The binder covered a patch of strands and loops on a bacterial quercetin dioxygenase-like cupin family protein, where exposed hydrophobic side chains and backbone groups lay between charged residues. Every structure and outcome here reflects a computed picture of the interface, not an experiment.

Target sequence: MLQSDLFQIESETEWQDLGNGIKRQIFGYDEQIMLVKAKFEAEAVGVLHEHYHAQVTYVESGVFEMTIGDEKKVIRKGDGFYAPPHVFHGCVCIEPGILIDVFSPHREDFL

Starting minibinder, 65 residues: GEDDEERFERYFEAFMEQMEDYEEFYKKKAKKNGEDDEEFLEKFYKKMEKMMEKFFEQFEKGALQ

The binder's first helix ran across target Phe88, Leu48, Val47, Val45 and Val92, with salt bridges to target Glu50, Lys72 and Glu43. Its second helix reached target Leu18 and Asn20, and its tail met target His49.

The first design changed Phe15 to Tyr, where the first helix grazed target Val47. The substitution seemed inconsequential for predicted binding, and the starting sequence remained the working design. The tyrosine found no lasting contact, so its hydroxyl apparently had nothing to offer.

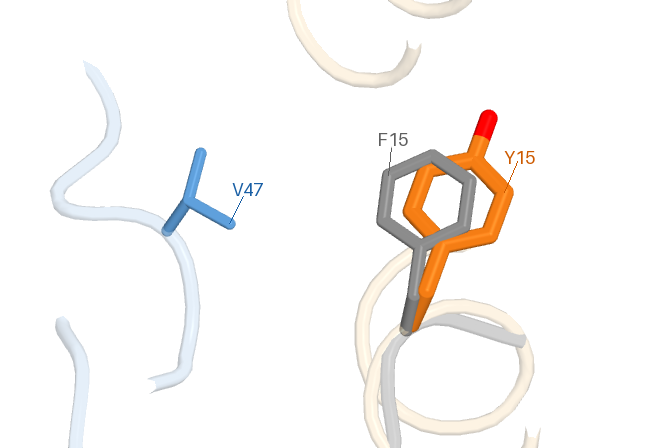
Phe15 to Tyr beside target Val47, with the old side chain gray, the new one orange and target residues blue. These views use one predicted model apiece and draw its polar contacts as dashes; the discussion ignores those that don't recur across predictions.

Next came Met16 to Gln, Phe25 to Tyr, Tyr26 to Phe and Lys29 to Glu. Met16 had no steady partner, Phe25 lay on target Val92, and Tyr26 and Lys29 met target Glu43, the lysine through a salt bridge. In silico, affinity was on par with the working design, which stayed. Both new rings reached target Val92, while Glu29 lost the bridge. Added packing may have offset the lost charge pair.

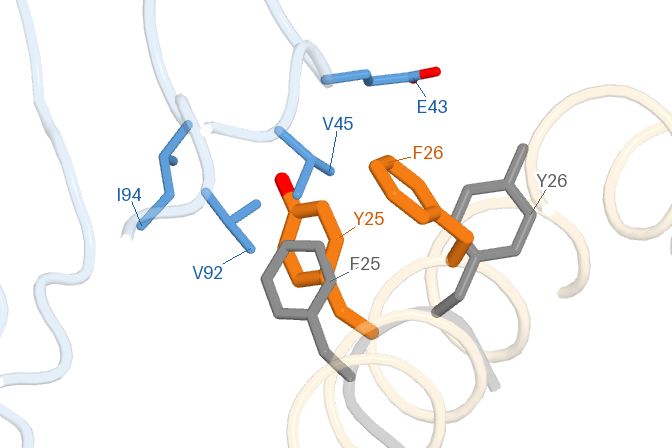
Phe25 to Tyr and Tyr26 to Phe near target Glu43 and Val92.

Lys29 to Arg was then paired with Leu64 to Phe. The lysine had bridged to target Glu43, and the leucine, in the tail, had held nothing steadily. Binding probably improved greatly, going by the prediction, and both substitutions were carried forward. Arg29 kept the bridge and added a hydrogen bond to the backbone of target Ile94. Phe64 settled against target Val47 and His49, its backbone bonding to target Arg107. Both ends of the interface looked better anchored, though I could not divide the credit.

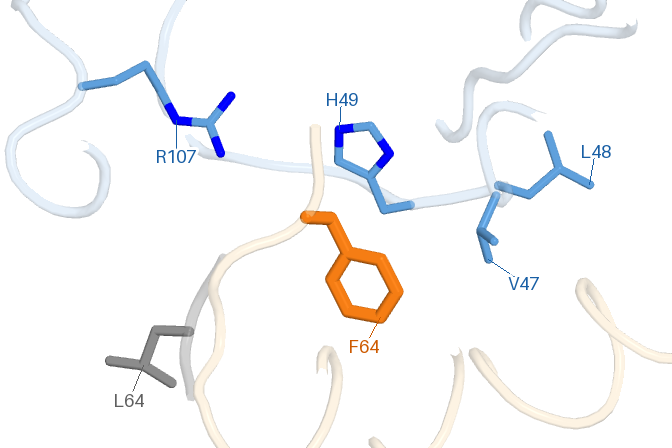
Leu64 to Phe near target Val47, His49 and Arg107, with the old binder laid onto the new pose.

Another design combined Arg10 to Leu, Tyr11 to His, Phe15 to Leu and Met19 to Tyr. Arg10 and Tyr11 had gripped target Glu50 and Phe88, while the other two brushed target Val47 and Val45. Introducing these sharply lowered predicted affinity. No reliable pose emerged, plausibly because the salt bridge and hydrogen bonds to target Glu50 were disturbed together.

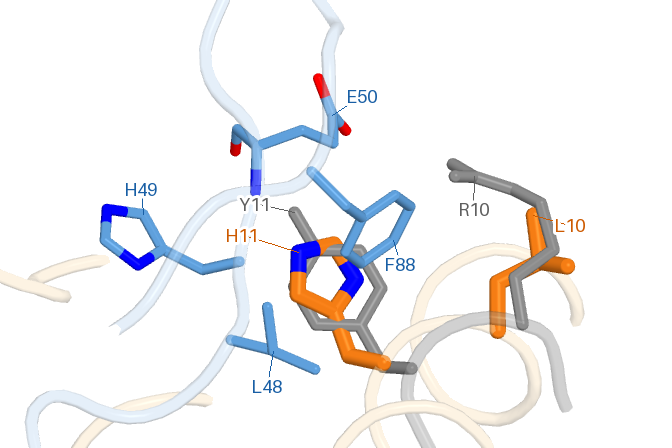
Tyr11 to His and Arg10 to Leu near target Glu50 and Phe88.

Ala63 to Ser altered a tail residue that only skimmed target Asp109. As I read the prediction, this was a gain for binding, and it joined the working design. The serine rested against that aspartate and hydrogen-bonded to it. A small hydroxyl donor suits a carboxylate, and probably helped fasten the tail.

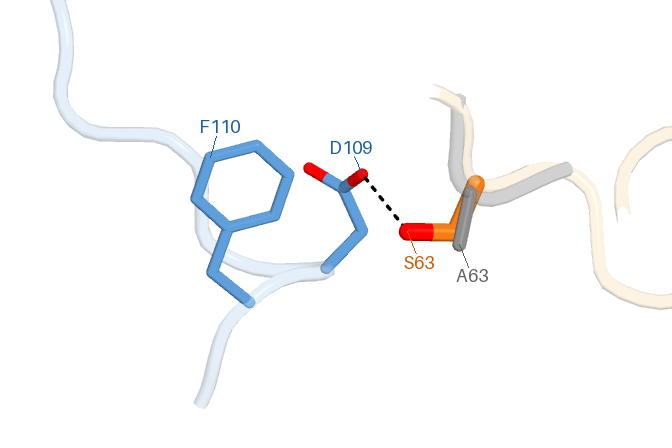
Ala63 to Ser beside target Asp109 and Phe110.

Tyr11 to Asn, Met51 to Gly, Phe64 to Ala and Gln65 to Asn came together. Both rings had touched target His49, and Met51 had covered target Asn20 and Val45. Gln65 by then lay against target Leu18 and Ala38, hydrogen-bonding to target Arg24 and Asp101. The set seemed strongly unfavorable to predicted binding, and the binder could not be placed with confidence. Every side chain shrank, presumably removing packing at several sites at once.

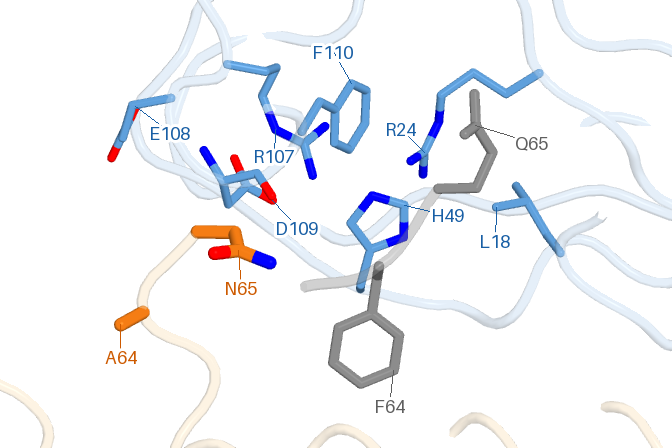
Gln65 to Asn and Phe64 to Ala near target Leu18, Arg24 and His49, laid onto the earlier design's pose.

Asp36 to Thr changed the loop between the binder's helices, at a position with no steady target contact. Computed affinity declined relative to the working design. The threonine made no contact either. Elsewhere, binder Phe25 shifted from target Glu43 to Ile94, and binder Lys54 lost its hydrogen bond to target Leu18, but nothing local explained the decline.

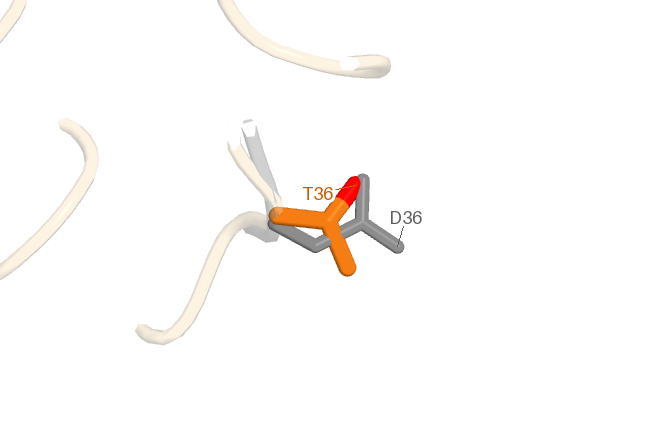
Asp36 to Thr, with no target residue close enough to draw.

The next design carried Gln18 to His, Tyr22 to Phe, Arg29 to Lys and Phe64 to His. Gln18 had hydrogen-bonded to the target backbone at Gly46 and Leu48, Tyr22 to that at Glu43, and Arg29 to that at Ile94, while Phe64 covered target Val47 and His49. By the prediction, binding probably deteriorated severely. There was no trustworthy pose, but I suspected that those backbone bonds needed donors of the original reach and geometry.

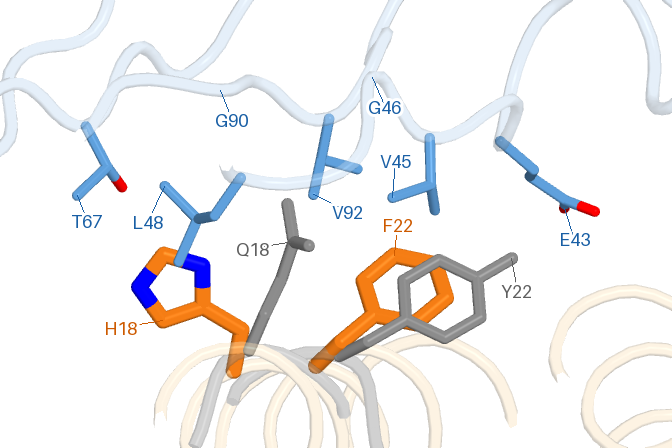
Gln18 to His and Tyr22 to Phe near target Glu43, Gly46 and Leu48, laid onto the earlier design's pose.

Glu24 to Lys, Met51 to Thr, Gly62 to Asn and Gln65 to Ile followed. Glu24 had been free, Met51 lay on target Asn20 and Val45, Gly62 grazed target Asp109, and Gln65 bonded to target Arg24 and Asp101. Introducing them cut the expected affinity steeply. Thr51 kept only target Val45, and Ile65 nestled against target Leu18, Ile22 and Phe40. That greasy contact may have been a poor exchange for the glutamine's hydrogen bonds.

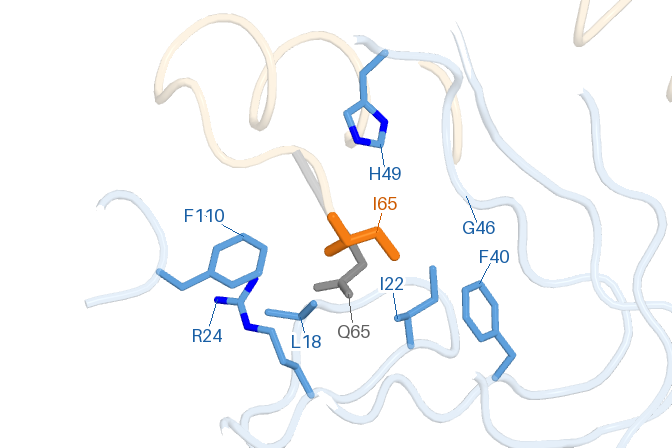
Gln65 to Ile among target Leu18, Ile22, Arg24 and Phe40.

Arg10 to Gly, Tyr11 to Ser, Met19 to Phe and Asp21 to Glu all fell in the first helix. The first two residues had held target Glu50, Met19 had brushed target Val45, and Asp21 had paired with target Lys72. To my eye this was a large loss for predicted binding. The pose became uncertain, perhaps because glycine and serine could not span the gap to the target, and glycine also tends to weaken helices.

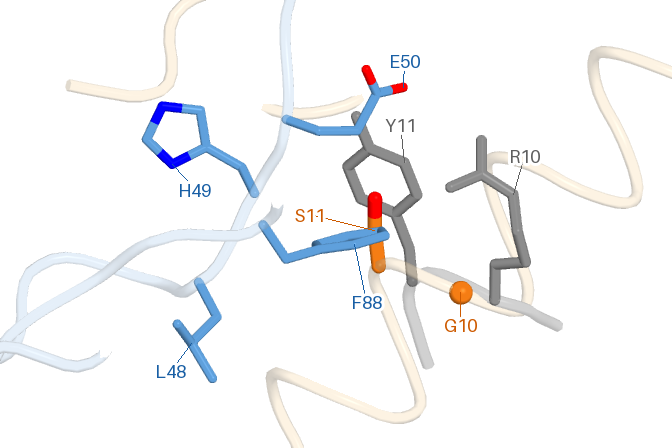
Tyr11 to Ser and Arg10 to Gly near target His49, Glu50 and Phe88.

Lys50 to Thr and Gln65 to Glu replaced a residue skimming target Asn20 and the amide bonded to target Arg24 and Asp101. The pair appeared highly unfavorable to modelled binding. Thr50 still skimmed its neighbor, but Glu65 had no stable contact. Glutamate has glutamine's shape without its donor group, and its charge was plausibly repelled by target Asp101.

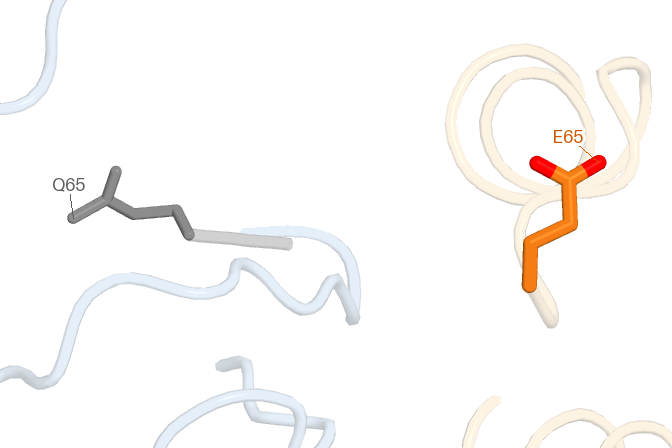
Gln65 to Glu, with the old binder laid onto the new pose and no target residue near enough to draw.

Then came Gln18 to Met, Phe25 to His, Phe64 to Tyr and Gln65 to Val. The glutamines had supplied hydrogen bonds in the first helix and tail, Phe25 lay on target Glu43 and Val92, and Phe64 on target Val47 and His49. In silico, affinity fell far below that of the working design, with no dependable pose to inspect. Neither methionine nor valine can reproduce an amide's bonding, which may have contributed.

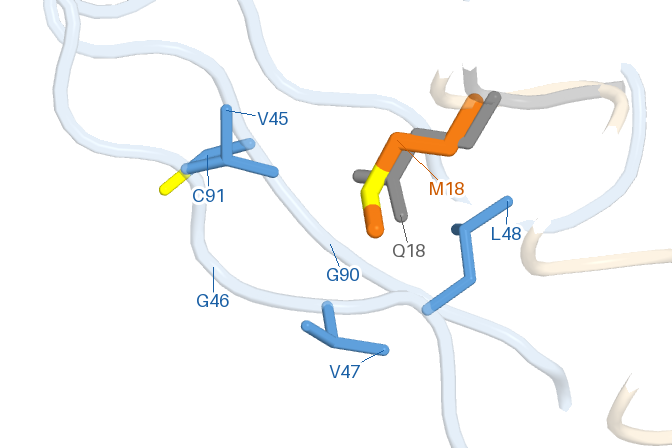
Gln18 to Met near target Gly46, Val47 and Leu48, laid onto the earlier design's pose.

Asp36 to Thr returned alongside Tyr45 to Lys, Met51 to Thr and Ser63 to Asp. Binder Asp36 and Tyr45 had no steady partners, Met51 touched target Asn20 and Val45, and Ser63 bonded to target Asp109. For this variant, modelled binding probably worsened greatly. Thr51 retained target Val45, while Asp63 lost the hydrogen bond and only grazed target Arg107 and Asp109. Repulsion between the aspartates likely added to the cost of the loop substitution.

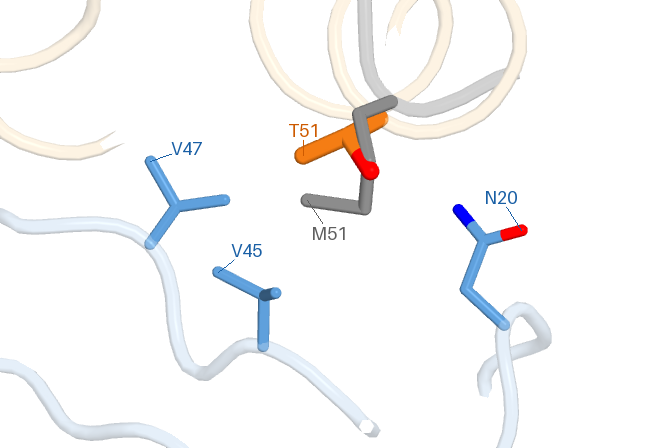
Met51 to Thr near target Asn20, Val45 and Val47.

Tyr11 to Ile was tried with Lys54 to Phe. The tyrosine had lain against target His49, Glu50 and Phe88, bonding to the glutamate's side chain and backbone, and the lysine had bonded to the backbone of target Leu18. Introducing the pair lowered computed affinity markedly. Ile11 kept only target Phe88, Phe54 spread over target Leu18, Asn20, Ile22 and Val47, and binder Ser63 let go of target Asp109. Extra hydrophobic contact apparently could not repay the lost polar bonds.

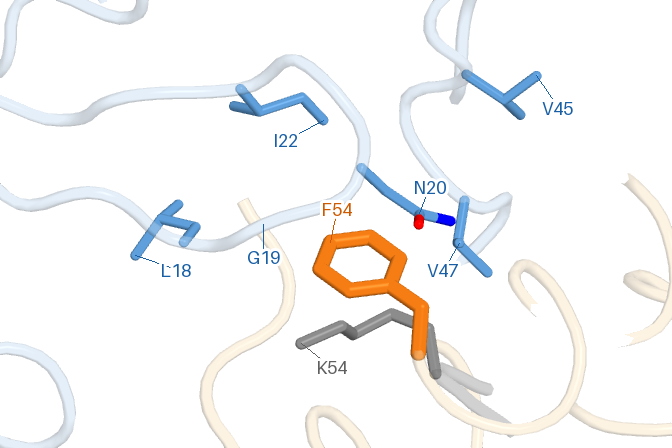
Lys54 to Phe among target Leu18, Asn20, Ile22 and Val47.

Phe15 to Trp and Tyr26 to His changed rings that only brushed target Val47 and Glu43, respectively. I read the prediction as a heavy loss for binding. Trp15 remained marginal, while His26 pressed on target Glu43 and binder Phe25 and Arg29 ceased to pack there. The histidine may have unsettled its neighbors, although the contacts hardly explained so large a drop.

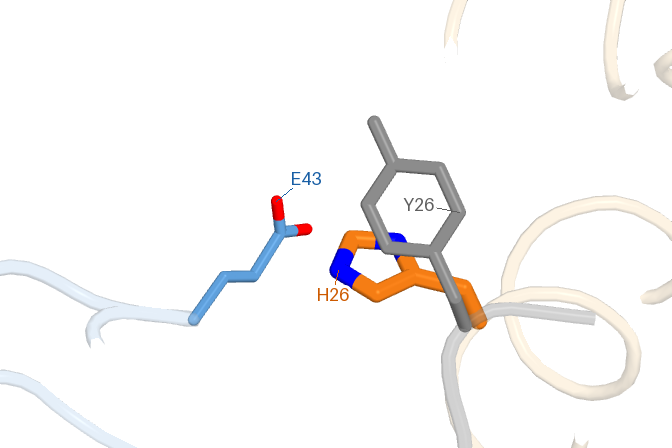
Tyr26 to His beside target Glu43.

Asp3 to Ser, Tyr26 to Ile, Glu35 to Leu and Met51 to Val were made together. Asp3 and Glu35 were loop residues without steady target contacts, Tyr26 grazed target Glu43, and Met51 covered target Asn20 and Val45. The combination seemed favorable to predicted binding and was kept. Ile26 leaned on target Glu43 and Val51 on target Val45. Binder Lys43 and Lys47 also engaged that glutamate, and binder Phe25 reached target Ile94. Smaller hydrophobic side chains may have let the helices settle closer, though no substitution was tested alone.

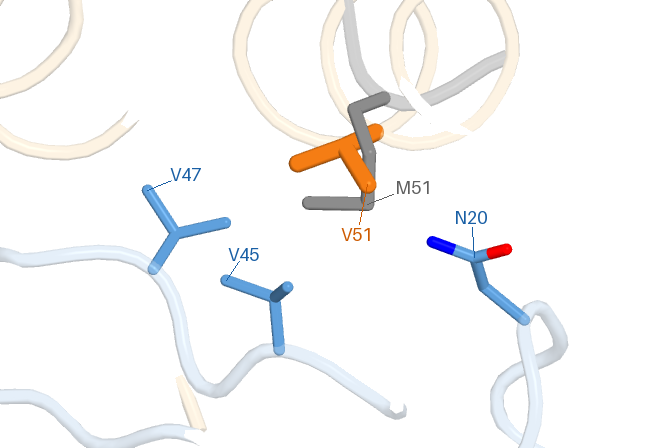
Met51 to Val near target Asn20, Val45 and Val47.

That design was the best overall, with predicted binding far better than at the start and a confidently modelled interface. It carried Arg29, Phe64 and Ser63 from the earlier gains, together with Ser3, Ile26, Leu35 and Val51.

Final sequence: GESDEERFERYFEAFMEQMEDYEEFIKKRAKKNGLDDEEFLEKFYKKMEKVMEKFFEQFEKGSFQ

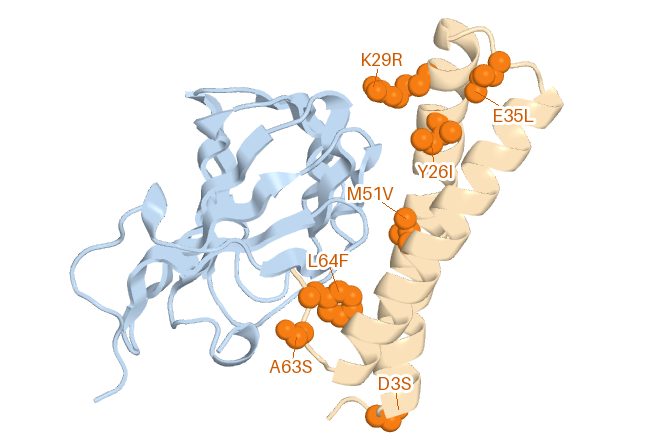
The final complex, with the target pale blue, the binder pale orange and side chains that differ from the start as orange spheres.

The predictions favored a hydrophobic face pinned by well-placed polar groups. On the first helix, that meant Arg10 and Tyr11 at target Glu50, the Gln18 amide on the target backbone at Gly46 and Leu48, and aromatic residues at 22 and 25 over target Val92. Target Glu43 was best surrounded by positive charge, from binder Arg29, Lys43 and Lys47, with compact hydrophobic residues at binder positions 26 and 51. In the tail, they favored a small hydroxyl at 63 for target Asp109, phenylalanine at 64 against target Val47 and His49, and glutamine at 65 by target Arg24.

They disfavored designs that replaced binder Tyr11, Gln18 or Gln65, put acids at 63 or 65, or traded hydrogen bonds for hydrophobic bulk, though those lessons all came from combined substitutions. Threonine at binder position 36 was unfavorable on its own, so even a loop clear of the target could not be assumed free to change.